Interviewer: The target is a HEAT repeat protein from Zetaproteobacteria: MVEEFANDEERTLFLLETLLNKNESLQLRDSAATYLGHHDSDKALKSLIECACNDHEDARLLTACGDAIAEIWDRNKNFDIDVVLAQVAIPAQLEIRGWINSK

The starting design is an 89-residue minibinder: NLERLVREYIEYKLGKIIERTIRRARYYASLVREAARQQGIGAALRLARRSARLVRDFFISQLEFFPDGLENVSPQELARAVRADGPDR

This is the structural model for those sequences.
């Protein structure tokens, strides 16, 4: 089936396309953001941050982006989370602060 | 089996909602404790009441978003999204 993914990179690209497609349903975009948190792709992280910085996005999607960013950060600790906190919209910021607080 | 995959997707999303809500509640609890230290018990109690409402409203918003999205996603797409979360390490 065309829907099956050959590898993690192809899966990541599908999720990124879904997240960044503003014509896609918010439920699918939320799921895409949530699942991207399980991937260590630099492209996934950059796209999540880009989405999380857009104050016009739905607060629930912004929450999912913040959740995914924090999950990547907690796993790898290879970027400065305070720099991200300074950029992102409030719903994403609150989720990231929740992750930091639980450490 | 499509029924199993849809059930797994639902369980995963519900788990995420619960985790996010607990994390939010714990974060607000930390702010309440800091308010008690810096501003006293009265300020802490006012913040605690507001925080309880915010956690409730956050949980409700997460649940409303979740049901609204399922009717627009094919069961096969849901199954693929769940499997995209395969060996995540």

How does it sit?

Designer: Binder helix 1 runs across the target, its basic residues meeting the target's D30, D67, E71 and E95. Helix 2 touches target L26, R60 and T63, and helix 3 lies near target Y35. All structures and binding changes here come from computation, not measurement.

Interviewer: In the binder, K16 pairs with target D67 and E71, R24 pairs with E95, and V82 grazes Y35. Which direction does binding move with K16->L + R24->K + V82->E?

Designer: Sharply downward, in the prediction. No reliable pose emerges, so new contacts are unknown. Leucine cannot form salt bridges, which may matter, but no replacement is tested alone.

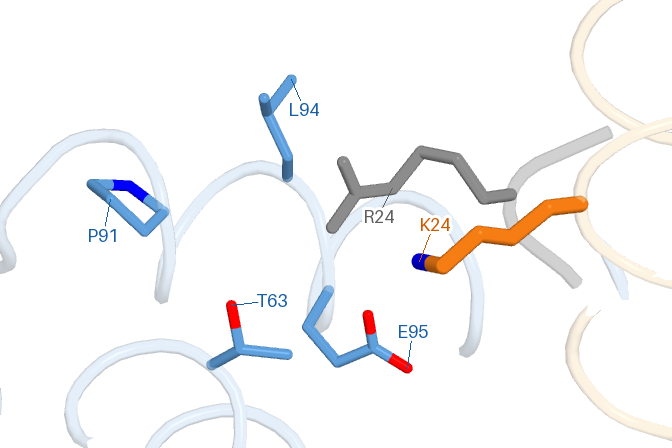
R24->K overlaid on the earlier pose near target L94 and E95, with the old side chain gray, the new one orange and target residues blue. Throughout, dashed lines are the polar contacts of just the one model drawn; the discussion ignores those that don't recur across predictions.

Interviewer: R20 bridges target D30 and D67, F65 rests against L26, D30 and R60, and D85 against Y35. How would you classify binding with R20->H + F65->Q + D85->M?

Designer: Greatly decreased, as modelled. The pose shifts: H20 hydrogen-bonds to target D67 without either salt bridge, Q65 keeps only R60, and M85 stays on Y35. Lost charge pairing and nonpolar contact probably both contribute.

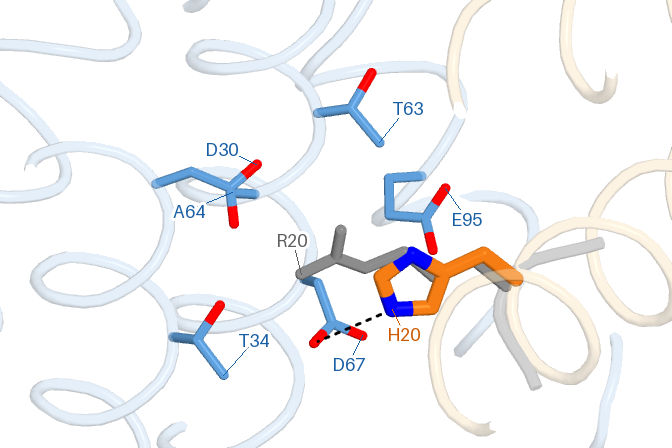
R20->H near target D30, T34, D67 and E95.

Interviewer: R80 has no lasting contact, R83 brushes target R11, and A84 rests on it. Does R80->H + R83->Y + A84->T improve or worsen binding?

Designer: Neither; the prediction is about neutral. H80 reaches target F14, L15 and A32, Y83 meets F14, and T84 meets L15 and Y35. A lost hydrogen bond from binder R26 to target N101 may offset this. The starting design stays.

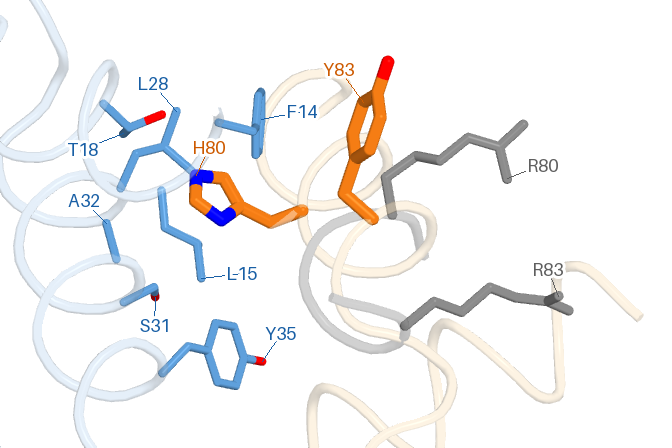
R80->H + R83->Y near target F14, L15 and A32, with the old binder overlaid on the new pose.

Interviewer: Y27 lies on target R97, G98 and N101, Q76 is free, and D88 skims H38. Where does Y27->H + Q76->K + D88->N take binding?

Designer: Far downward, by prediction. H27 keeps target R97 and hydrogen-bonds to N101 but leaves G98, while binder R26 and S30 lose their bonds to N101. K76 and N88 hold no steady contact, so I suspect the smaller ring.

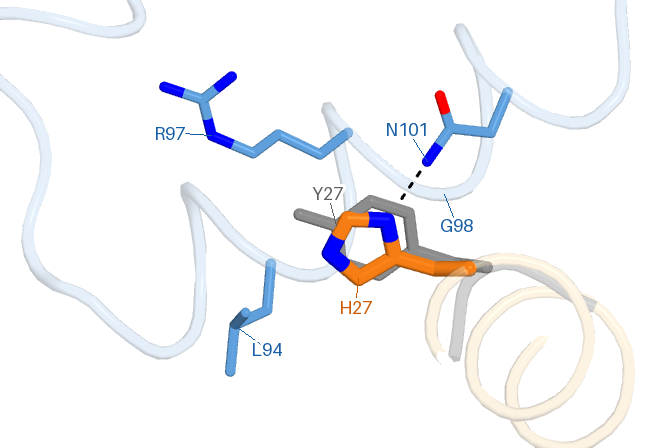
Y27->H near target R97, G98 and N101.

Interviewer: F58 touches target T63, V73 touches L28, and R80 is unengaged. Is binding increased, decreased or unchanged with F58->S + V73->S + R80->T?

Designer: Predicted to be much decreased. S58 loses its contact, S73 only grazes target Q27, and T80 finds F14. Binder R23 also loses target E95. The serines probably remove useful nonpolar surface and may loosen the fold.

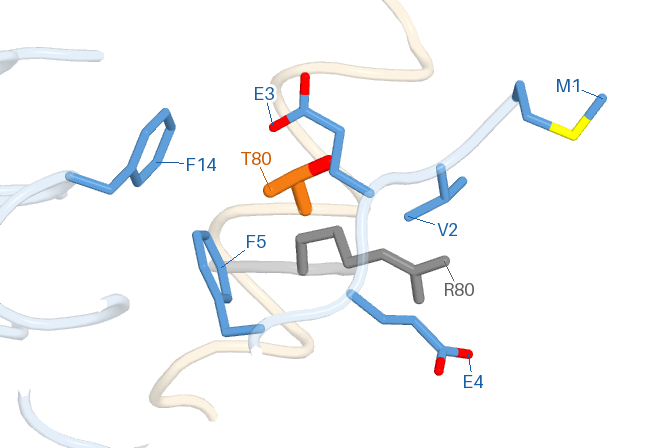
R80->T near target F5 and F14.

Interviewer: Y12 lies against target T34 and Y35 and hydrogen-bonds to H38, Y28 brushes L94, and F66 has no stable partner. Does Y12->W + Y28->F + F66->M help or hurt?

Designer: Neither, in the model. W12 keeps target T34 and Y35 without H38, F28 is free, and M66 skims Q27. The hydrogen bond at position 12 seems dispensable.

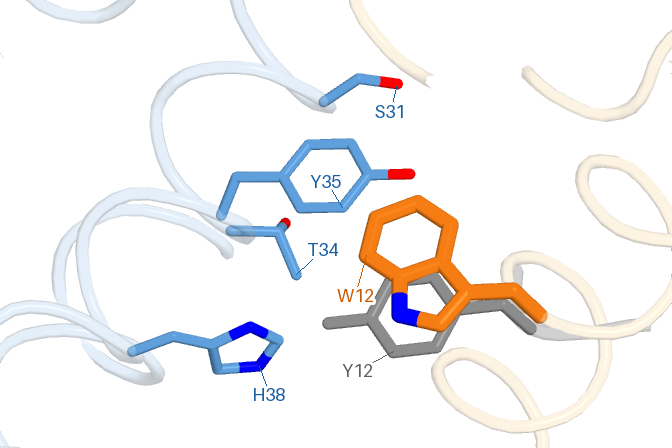
Y12->W near target T34, Y35 and H38.

Interviewer: Y9 hydrogen-bonds to target Q27 and S31 and touches Y35, K13 pairs with D30, and D88 grazes H38. Which way does binding go with Y9->R + K13->R + D88->E?

Designer: Nowhere; the prediction stays roughly flat. Both arginines bond to target S31, R13 retains D30, and E88 is free. Preserved polar contacts may explain the tolerance.

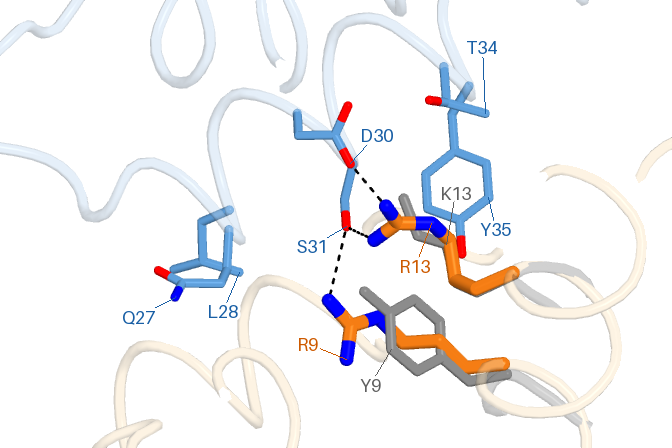
Y9->R + K13->R near target D30, S31 and Y35.

Interviewer: R24 meets target L94 and E95, Y27 covers R97, G98 and N101, and F65 meets L26, D30 and R60. How do you classify R24->M + Y27->S + F65->Q?

Designer: Computed binding is greatly decreased, and the pose is too uncertain to read. Removing a charge and both rings plausibly weakens several anchors at once.

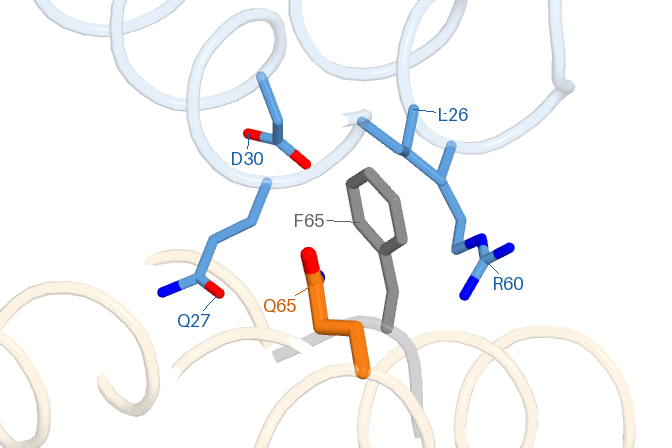
F65->Q near target L26, Q27, D30 and R60.

Interviewer: R23 bridges target D67 and E95, R24 shares E95, and Y27 lies over G98. Does R23->I + R24->I + Y27->K improve or worsen binding?

Designer: It worsens predicted binding severely, leaving no trustworthy pose. Isoleucines cannot pair with those acids, and lysine would put a positive charge near target R97, though their shares of the loss are unknown.

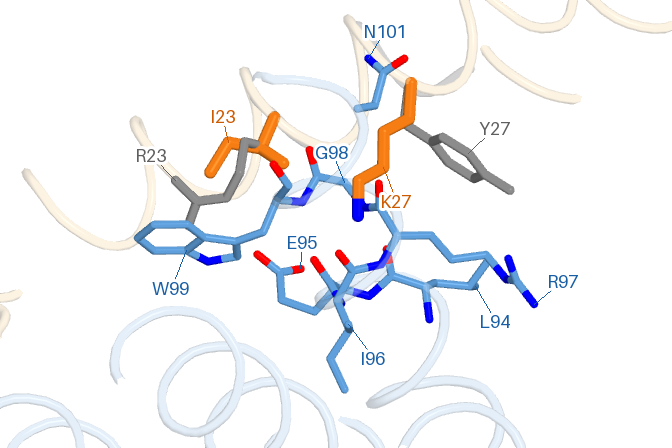
Y27->K + R23->I overlaid on the earlier pose near target E95, R97 and G98.

Interviewer: F65 sits on target L26, D30 and R60, while Q76 and R80 lack steady partners. Where does binding move with F65->Y + Q76->E + R80->Y?

Designer: Essentially nowhere, as predicted. Y65 touches target L26, Q27 and R60, and E76 brushes L28. Y80 spreads over F14, L15, L28 and Y35 and bonds to the A32 backbone. The contacts don't explain the lack of gain. The starting design remains the best so far.

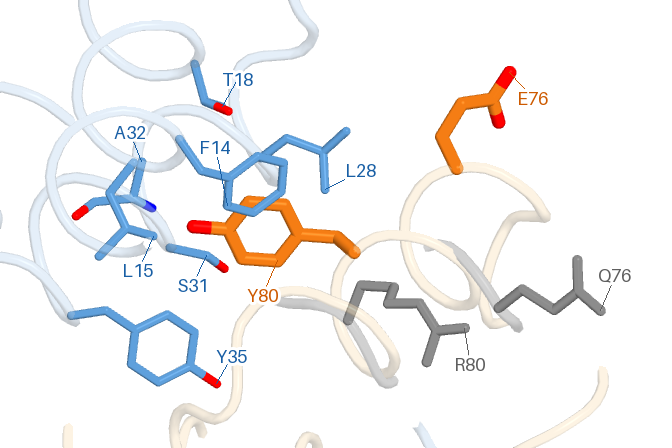
R80->Y + Q76->E near target F14, L15, L28 and Y35, with the old binder overlaid on the new pose.

Interviewer: Y12 touches target T34, Y35 and H38, F65 touches L26, D30 and R60, and G86 is free. How would you classify Y12->F + F65->L + G86->P?

Designer: Predicted binding is increased, and this mutant becomes the best design so far. F12 keeps target T34 and Y35, L65 keeps the same partners, and P86 reaches R11. Proline may stiffen the tail and leucine may fit more comfortably, but neither effect is isolated.

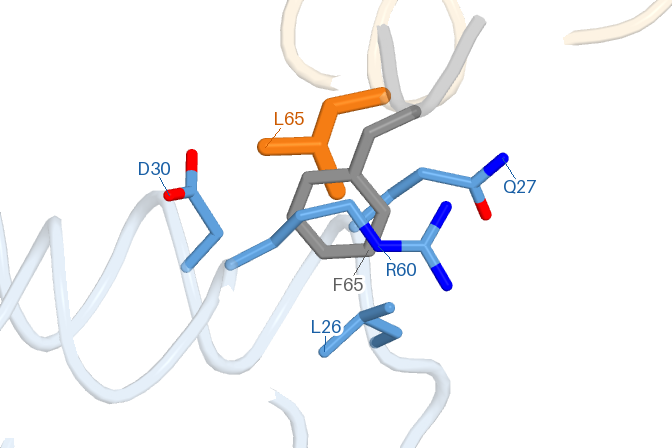
F65->L near target L26, D30 and R60.

Interviewer: In that design, R20 bridges target D30 and D67, R26 grazes N101, and L65 sits by L26 and R60. Does R20->L + R26->Y + L65->G help or hurt?

Designer: It hurts predicted binding. L20 touches target D67 and E95 without salt bridges, Y26 still grazes N101, and G65 offers only a backbone bond to Q27. Binder E19 also nears target D67. Poorer charge matching and lost packing are likely causes.

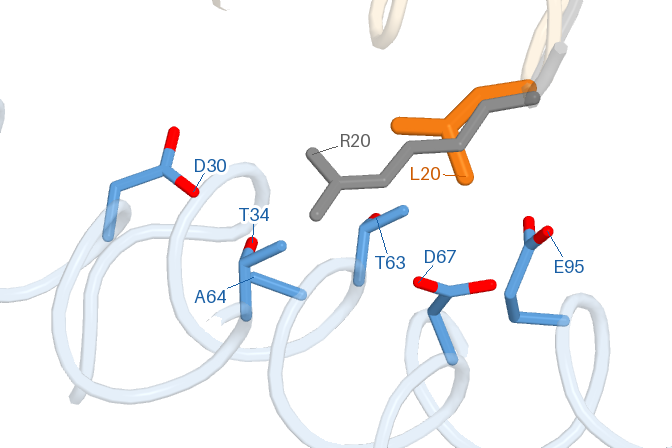
R20->L near target D30, D67 and E95.

Interviewer: K16 meets target T34 and D67, Y28 skims L94, and E64 pairs with R60. Which direction does binding take with K16->N + Y28->W + E64->W?

Designer: Steeply downward, in the model. N16 just brushes target T34, W28 is free, and W64 grazes Q27 and R60. Both salt bridges vanish, apparently with little in return.

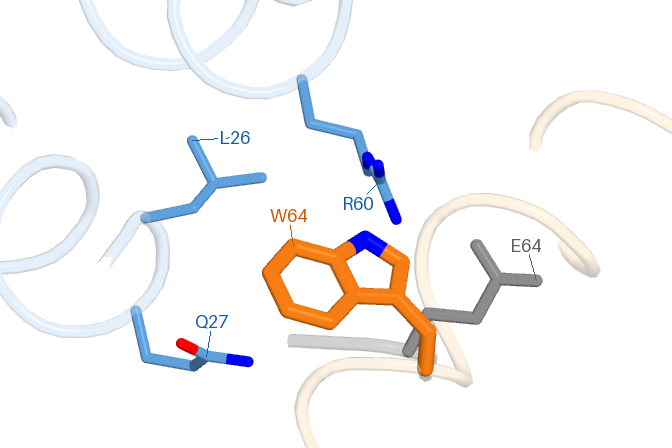
E64->W near target L26, Q27 and R60.

Interviewer: Y9 hydrogen-bonds to target S31, while Q76 and A81 have no steady contact in the best design so far. Is binding increased, decreased or unchanged with Y9->F + Q76->E + A81->F?

Designer: Increased, by prediction, so all three carry forward. F9 lies on target S31 and Y35, E76 stays free, and F81 nestles among F14, L15, L28, S31, A32 and Y35. Covering that largely nonpolar patch plausibly helps, though Y80 reached it without a gain. Binder K16 also regains target E71, while R20 loses D30 and E64 loses R60.

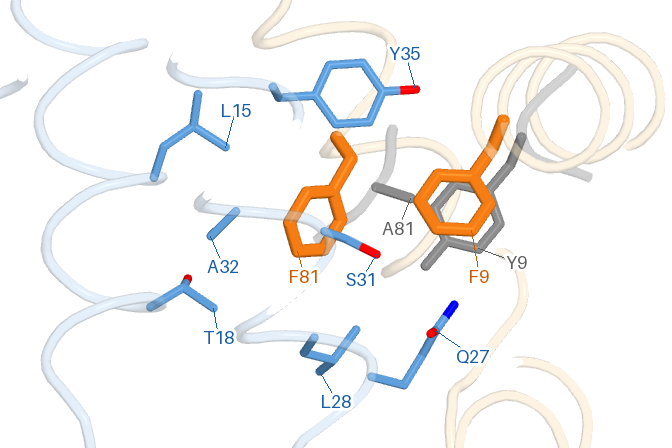
A81->F + Y9->F near target L15, L28, S31 and Y35.

Interviewer: R26 brushes target N101, F66 brushes Q27, and P87 rests on R11. Does R26->E + F66->L + P87->N improve or worsen binding?

Designer: It worsens it, as computed, so none is kept. E26 and L66 remain marginal, and N87 bonds to target H38. Binder F9 loses target Y35 and K16 loses E71, suggesting a subtle change in seating.

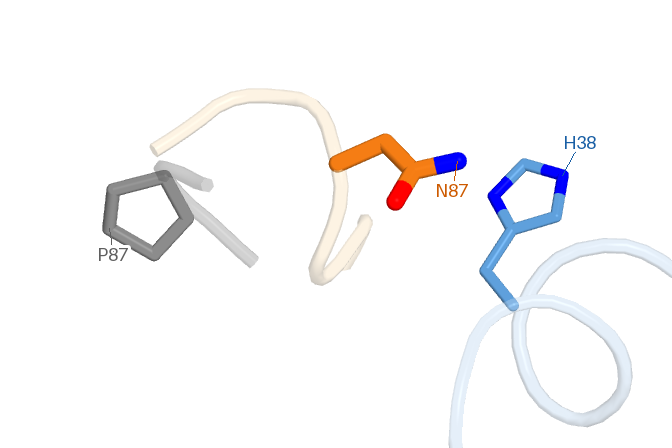
P87->N near target H38, with the old binder overlaid on the new pose.

Interviewer: K13 pairs with target D30 and bonds to S31, while R50 and D88 are unengaged. Which way does binding move with K13->M + R50->E + D88->R?

Designer: The prediction stays about flat, and the mutant is not adopted. M13 lies against target S31 and T34, perhaps compensating for the lost salt bridge. E50 and R88 find no lasting partner.

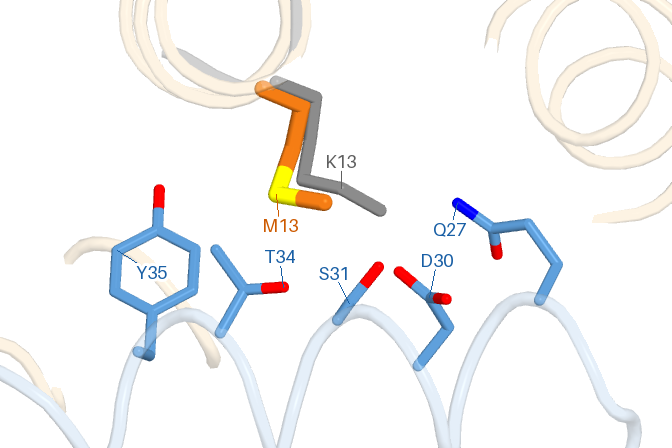
K13->M near target D30, S31 and T34.

Interviewer: Which design is best overall?

Designer: The one carrying Y9->F + Y12->F + F65->L + Q76->E + A81->F + G86->P. It is predicted to bind far better than the start, with a confidently modelled interface: NLERLVREFIEFKLGKIIERTIRRARYYASLVREAARQQGIGAALRLARRSARLVRDFFISQLELFPDGLENVSPEELARFVRADPPDR

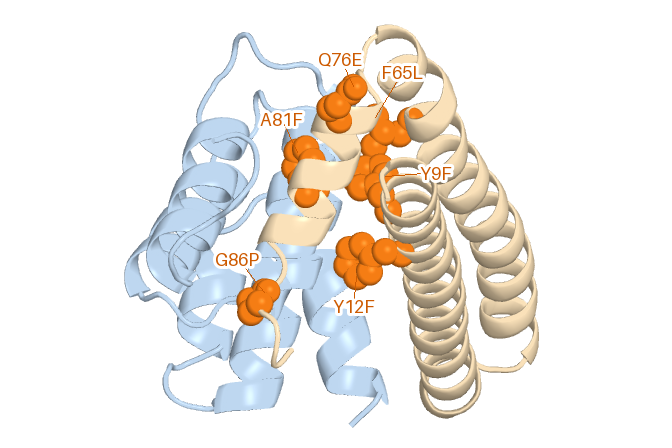
The whole final complex, with the target pale blue, the binder pale orange and side chains that differ from the start as orange spheres.

Interviewer: What does this target want from a binder?

Designer: The predictions favor long, positive side chains at binder positions 16, 20, 23 and 24, facing the target's acidic D67, E71 and E95, and tyrosine at 27 over target R97, G98 and N101. They favor phenylalanines at 9, 12 and 81 around target Y35, with 81 also covering F14, L15 and L28. Nonpolar F58, L65 and V73 supply flanking contacts, and prolines at 86 and 87 appear to suit the tail. Position 13 is more forgiving.

They argue against stripping charge from that basic row, replacing Y27, or putting small or polar residues such as serine, glycine or glutamine at the flanking contacts. Extra contacts alone do not ensure a predicted gain, and because replacements come in groups, each single-position preference is an inference.